# A minibinder on a CpXC domain-containing protein

The starting design was a 91-residue minibinder that laid its first helix, its strands and their loops against a CpXC domain-containing protein from Providencia. All structures and outcomes described here were computed, and none was measured.

Target sequence: MSKFQCSCGHIIRDNTDYLSYKAYYISDQDFYDFLDELEGESRDNFASVAYKYVRDIYQCTKCNNIFIFRGDFFHEFQATQPDSHSLLISNMRDKWPGFLRGYFIKGKGEIYWETNQQSDYLTGLTREQVESTYYHKLNEFQSLGILRDAFLHVDGVMLHEYNR

Starting design: MLSFVRKVLNLLRDNGRRPNYKLKNGRRYIYFYNRDGDKYLAIIDPNPAADYYYVDLYYVDDDGDLVFLDVFVIDDDDWEDDFRDILDFVD

A model of the two together, with the target as the first chain:
Amino acid sequence: MSKFQCSCGHIIRDNTDYLSYKAYYISDQDFYDFLDELEGESRDNFASVAYKYVRDIYQCTKCNNIFIFRGDFFHEFQATQPDSHSLLISNMRDKWPGFLRGYFIKGKGEIYWETNQQSDYLTGLTREQVESTYYHKLNEFQSLGILRDAFLHVDGVMLHEYNR
Amino acid sequence: MLSFVRKVLNLLRDNGRRPNYKLKNGRRYIYFYNRDGDKYLAIIDPNPAADYYYVDLYYVDDDGDLVFLDVFVIDDDDWEDDFRDILDFVD
């Protein structure tokens, strides 16, 4: 399920990576079986193993309710304390390194990023604008030490790639 | 983990395409076969602001080299029909 509606009316989306309002959990009964299976796999296959074991948990960013998806159903839980927000963010908190993505696909340019300091999404860009903005933000985020990775993607070609 | 990848893997398995999934350098690689047994690679990138996904499609030749074919845009709301267009393309 790529999106669902909270009882408060807000739409919760699961359509990208690094969501600050989504986390995974593993049943304690499965945890050692999970570790055993990882030990038998190469690093490239770790995500495939994780798919067998992890379950999804979400928090609504508007009303703070928690959702657990199980049995084809979203189980909604309301916090008893009204200030229980951002419970699923990274354990690194304000040190979380972000990412940068630039695209120019079939004449349509866009760029987006999320870091511990800023996030934005720009659309309708020309190729020159995507490239200029990409390298500007790349240099800014690298100088600040807040970037995990970045790439610039043009019609199936990776023109630039950065990995920490 | 991207829920779209799980859906695609299930679709490919259900249609006998023998998918193989790898996460490499933050990108989602799905190898699969067409009806004739030719090997392909789909690399999937999410686009969070517009509820769609980019799919880079490659043919994998006998030497294991990648031949770029096209980039597809898969609407999240119509993902299965849009992804079946890729299957029709390689079949």

The binder's Arg6 and Tyr21 rested on Tyr51, in a target helix. Its Pro46 and Pro48 lay against target Thr16, while its Tyr54 covered Tyr103, Ile105 and Glu110 in the target's strands. Salt bridges joined binder Arg28 to target Asp17 and binder Asp70 to target Lys106.

Each mutant was made from, and compared with, the working design, meaning the best one so far. Edits always refer to the binder.

## The first helix and the neighbouring sheet

Per the model, V5F with R6F probably left affinity unchanged. Both edits lay in the first helix. Val5 had only grazed target Tyr51, and Phe5 found no steady partner. Phe6 packed on Tyr51 as Arg6 had, suggesting that a ring could stand in for arginine's long stem. The starting design was retained.

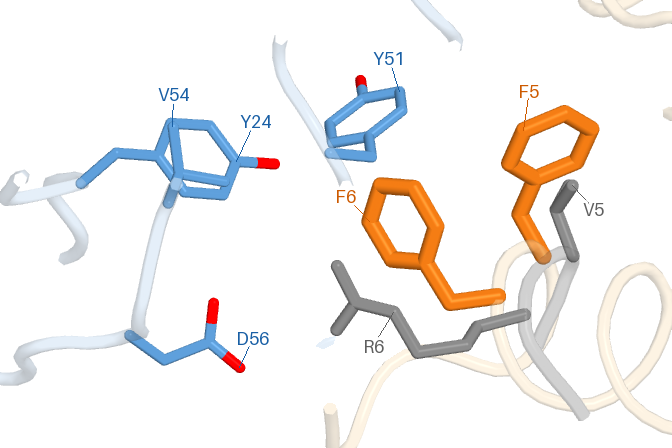
R6F and V5F near target Tyr51, Val54 and Asp56, with old side chains in gray, new ones in orange and target residues in blue. Dashes in these pictures mark polar contacts in a single prediction; the text goes by what most predictions agree on, which may be fewer bonds.

The binder bearing S3M and D56S was predicted to outperform the working design. In the first helix, Ser3 had hardly reached the target, whereas Met3 packed on target Ser2, Asp14 and Phe74 and made a backbone hydrogen bond to Asp14. In the fourth strand, Ser56 gave up the aspartate's hydrogen bond to target His153. Burial of the flexible, nonpolar methionine was a plausible source of the gain, although neither edit was tested alone. Both were carried forward.

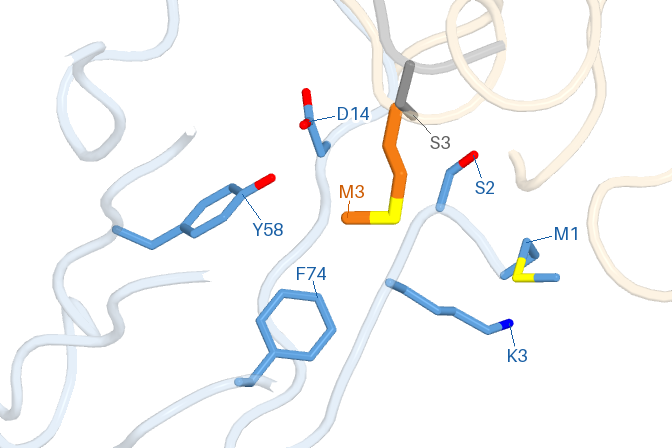
S3M beside target Ser2, Asp14 and Phe74.

The short version for R6L with K24L was a prediction of weaker binding. In the new working design, Arg6 formed a salt bridge with target Asp56 and hydrogen bonds to the backbone of target Tyr51 and Val54. Leu6 kept only the packing on Tyr51, while Leu24, in the first strand, leaned on target Asp44 as lysine had. The lost polar bonds may have mattered, since the tolerated R6F had replaced an arginine that lacked them. The pair was dropped.

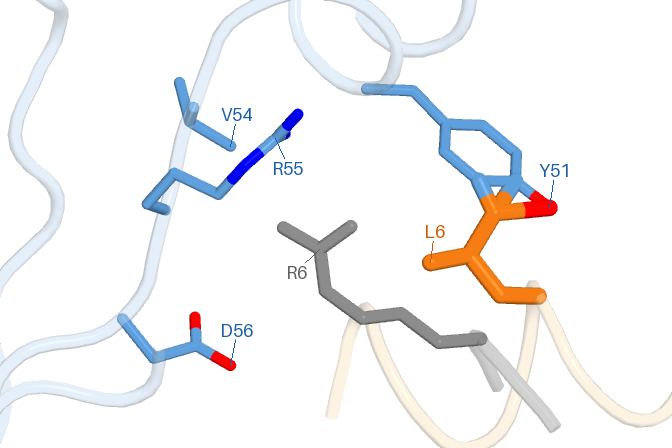
R6L among target Tyr51, Val54, Arg55 and Asp56.

## The strands and their margins

The mutant with Y21L, K39R and D45L was classified as neutral for predicted affinity. Leu21 held on to target Ala47 but not Ser48, and position 39 had no steady contact either way. In the third strand, Leu45 extended the aspartate's packing on target Tyr103 to Phe151 and His153. These rings suited a nonpolar side chain, but binder Met3 lost its earlier packing, perhaps offsetting any benefit. None of the edits was kept.

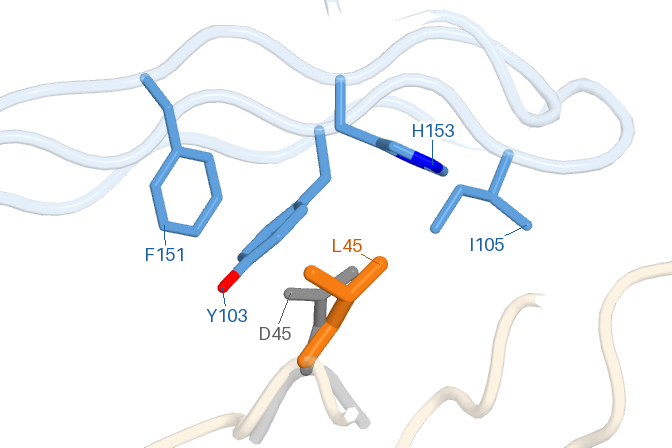
D45L facing target Tyr103, Phe151 and His153.

When V67E and F68Y were introduced into the fifth strand, modelled binding held steady. Neither residue at position 67 engaged the target consistently. Tyr68 lay on target Asp155 and Gly156 just as phenylalanine had, and its hydroxyl gained no bond. The working design stood.

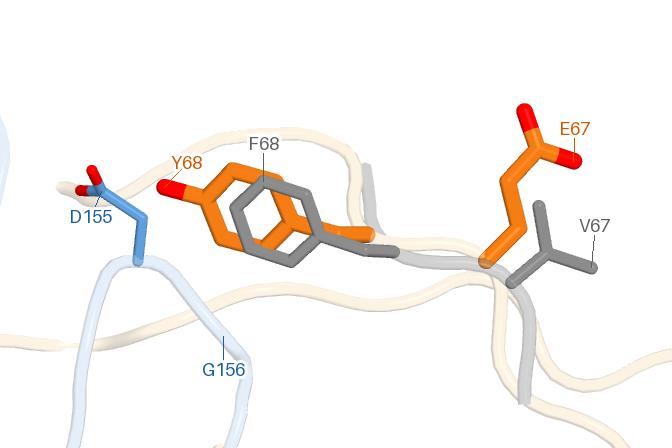
F68Y and V67E, with target Asp155 and Gly156.

According to the model, V71T probably did not alter affinity. Threonine, branched like valine and similar in size, preserved both the packing on target Ile105 and the backbone hydrogen bond to target Lys106. This fifth-strand site apparently accepted some polarity when shape was conserved. Valine stayed.

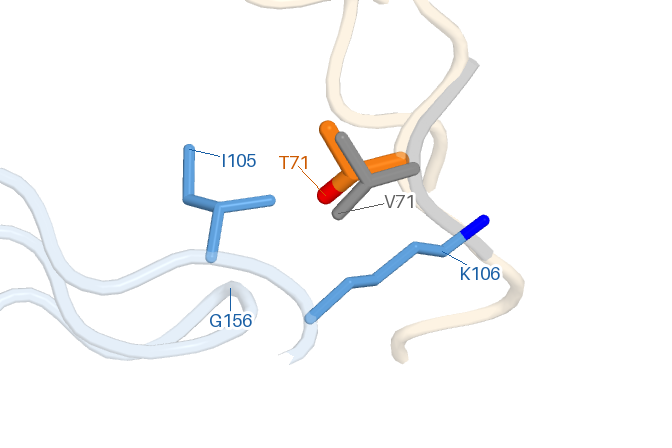
V71T next to target Ile105, Lys106 and Gly156.

The binder carrying K24R and D70E was expected to perform like the working design. Arg24 turned a packing contact with target Asp44 into a salt bridge, and Glu70 maintained the fifth strand's bridge to target Lys106. Salt bridges often repay little more than the cost of shedding water, which might explain the flat result. Neither edit was adopted.

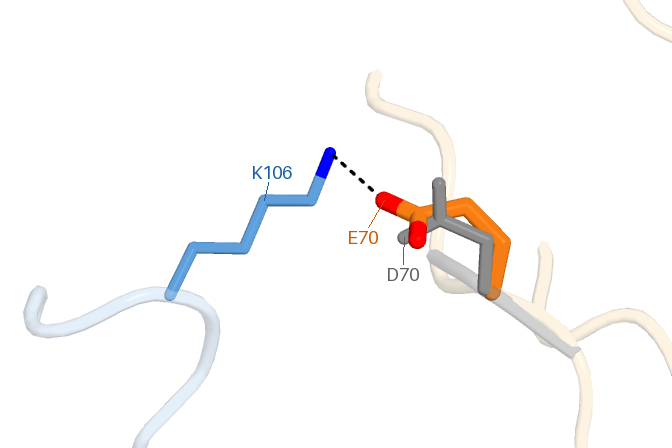
D70E opposite target Lys106.

## The loops and the amino terminus

In brief, A49E, A50P and F68Y together likely worsened predicted binding. In the loop before the fourth strand, Glu49 nearly lost the alanine's contact with target Tyr121, while Pro50 settled on target Arg13. Tyr68 kept its usual partners. Farther away, binder Met1 moved from target Lys22, Tyr24 and Tyr51 toward target Asp14, Asn15 and Thr16. The earlier tolerance of F68Y cast suspicion on the loop edits in this setting, without isolating either. All were discarded.

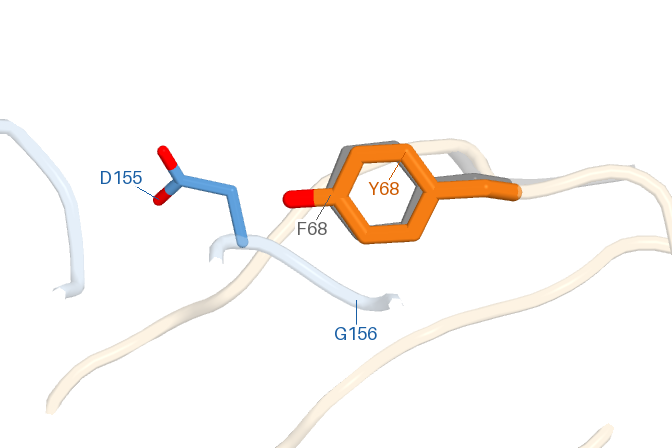
F68Y against target Asp155 and Gly156.

The combination of L2M, Y21L and F68L fell into the neutral class for computed affinity. Met2 left the leucine's site on target Asn15 and Thr16 for target Tyr24, Tyr51, Val54 and Asp56, and binder Met1 shifted the opposite way. Leu21 packed on target Ala47 and Tyr51, while the smaller Leu68 retained target Gly156 but lost Asp155. One methionine seemed to substitute for the other near Tyr51. The working design was unchanged.

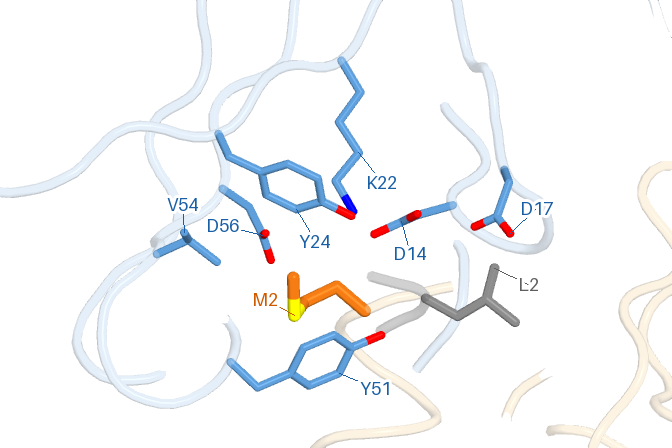
L2M with target Tyr24, Tyr51, Val54 and Asp56.

Introducing M3K, N10Y and D76L gave looser binding in the model. Lys3 abandoned the methionine's site around target Phe74, forming a salt bridge with target Asp56 and a hydrogen bond to target Tyr58. Helical Tyr10 replaced a hydrogen bond to target Tyr51 with packing, and Leu76, in a loop, lost the aspartate's hydrogen bonds to target Ser2. Each edit surrendered something, so the cause could not be assigned, and none was retained.

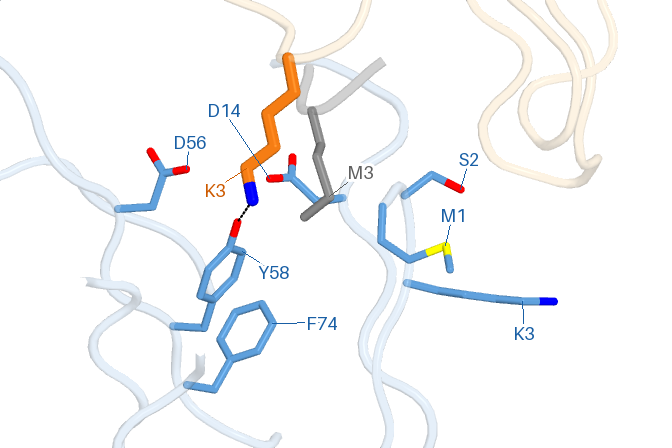
M3K among target Asp14, Asp56, Tyr58 and Phe74.

## Around the target's amino-terminal segment

Per the model, R28H probably boosted affinity. In the second strand, histidine replaced arginine's salt bridge to target Asp17 with a hydrogen bond. Elsewhere, binder Tyr21 regained target Tyr51 and binder Asp45 reached target Phe151, though binder Arg6 lost contact with Tyr51. A shorter, less flexible partner may have been cheaper to hold against Asp17, but the contacts alone did not establish why. This edit stood alone, so the gain was its own, and it joined the working design.

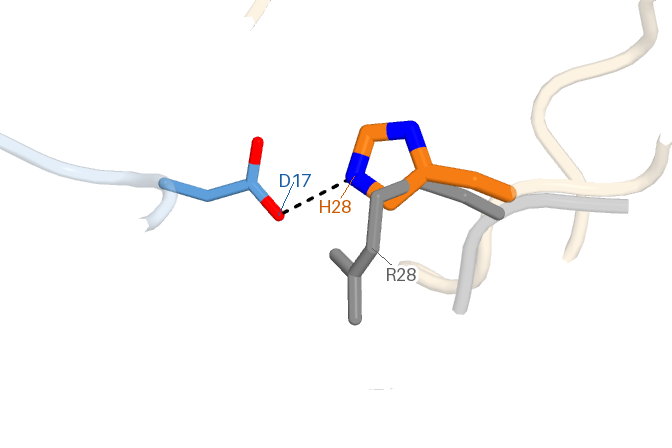
R28H beside target Asp17.

The binder bearing D77F was predicted to match the working design. Asp77, in a loop, had only brushed target Met1 and Lys3, and phenylalanine packed on that methionine. A chain end is often mobile and may have offered little firm support for the ring. The edit was set aside.

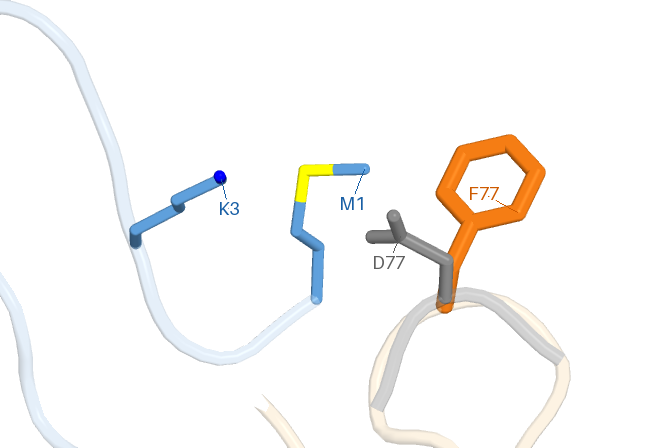
D77F near target Met1 and Lys3.

For M1V with P46Y, the short version was poorer predicted binding. Binder Met1 had packed on target Tyr51 and made backbone hydrogen bonds to target Lys22 and Tyr24, whereas Val1 moved to target Thr16. In the loop, Tyr46 kept the proline's contact with Thr16 and bonded to target Asn15, but lost a backbone hydrogen bond to target Tyr112. Either the displaced terminus or the loss of proline's rigidity could have been responsible. Both edits were dropped.

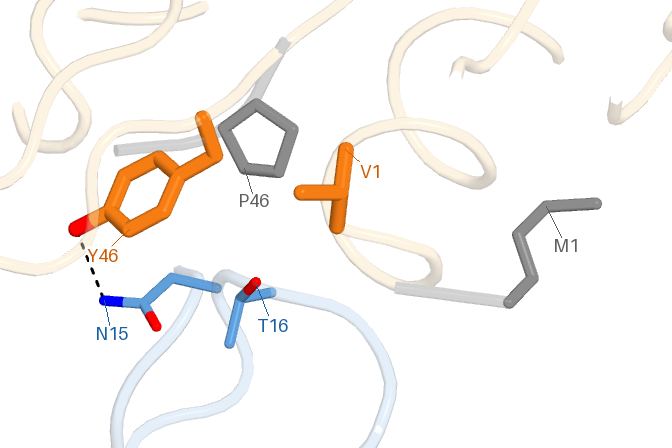
M1V and P46Y by target Asn15 and Thr16, with the old binder laid onto the new pose.

## The target's aromatic surfaces and the Asp14 loop

The mutant with M1Y, Y54R and V71Y was classified as reducing predicted affinity. Tyr1 kept the terminal backbone bonds and spread over target Tyr24, Ala47, Ala50 and Tyr51. Arg54 made a salt bridge with target Glu110 but lost the fourth strand's packing on target Ile105. Tyr71 still touched Ile105 and reached target His153, yet lost target Asp155 and the backbone bond to target Lys106. Disruption around Ile105 plausibly outweighed the added terminal packing, and the working design remained.

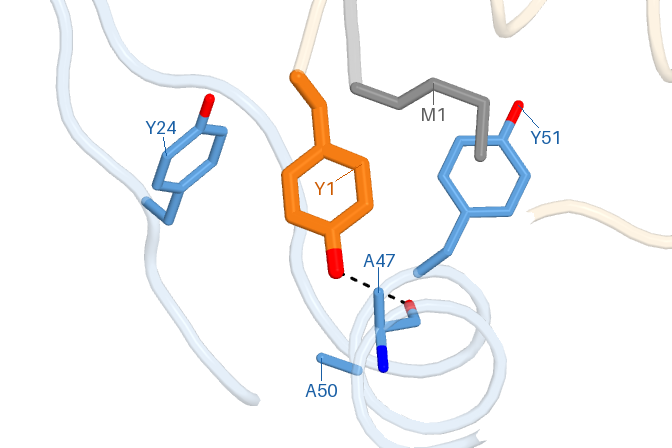
M1Y against target Tyr24, Ala47, Ala50 and Tyr51.

With L2F, A49E and A50P introduced, the model predicted tighter binding. Phe2 broadened the leucine's contact with target Thr16 to include Asp14 and Asn15. Glu49 now formed a salt bridge with target Arg13 while keeping target Tyr121, and Pro50 packed on target Arg13 and Asn15. The same loop edits had fared worse alongside F68Y, before R28H was present. Their effect may therefore have depended on context, or Phe2 may have supplied the gain. All three were carried forward.

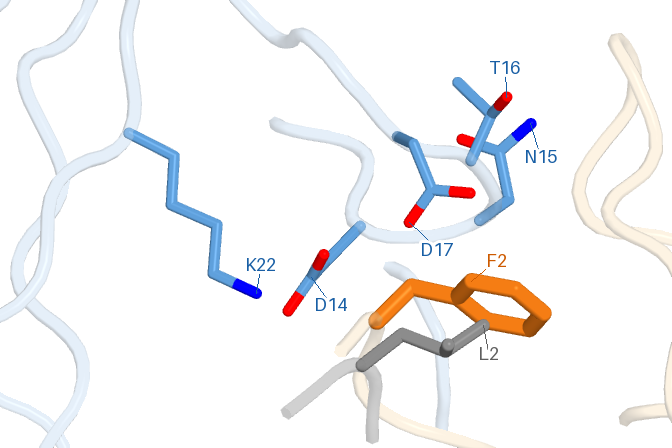
L2F beside target Asp14, Asn15 and Thr16.

## The assembled interface

The best design combined L2F, S3M, R28H, A49E, A50P and D56S. Its predicted binding was far better than that of the starting design, and its interface was modelled with confidence.

Final design: MFMFVRKVLNLLRDNGRRPNYKLKNGRHYIYFYNRDGDKYLAIIDPNPEPDYYYVSLYYVDDDGDLVFLDVFVIDDDDWEDDFRDILDFVD

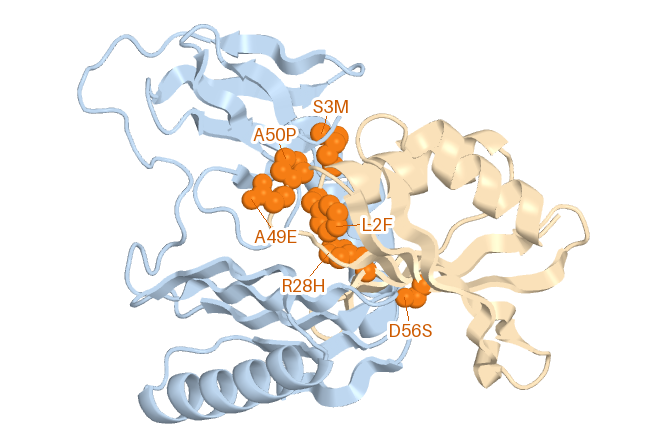
The whole final complex, with the target in pale blue, the binder in pale orange and side chains that differ from the start as orange spheres.

The predictions favored close coverage of the target from Arg13 to Asp17. On the binder, this meant an aromatic ring at position 2, a methionine at 3 reaching target Phe69 and Phe74, and a compact hydrogen-bonding histidine at 28. Glutamate at 49 and proline at 50 suited target Arg13, though only in the final combination.

Around that region, the favored design kept Met1 on target Tyr51, Arg6 paired with target Asp56, and Pro46 on target Thr16. It held target Ile105 with an aromatic Tyr54 and a small branched residue at 71. Binder positions 21, 68 and 77 appeared permissive, and extra contacts at the margins brought no evident predicted benefit.

The predictions argued against lysine at binder position 3, leucine at 6, arginine at 54, tyrosine at 46 or 71, and valine or tyrosine at 1. Each appeared only alongside other edits, so these cautions remained tentative.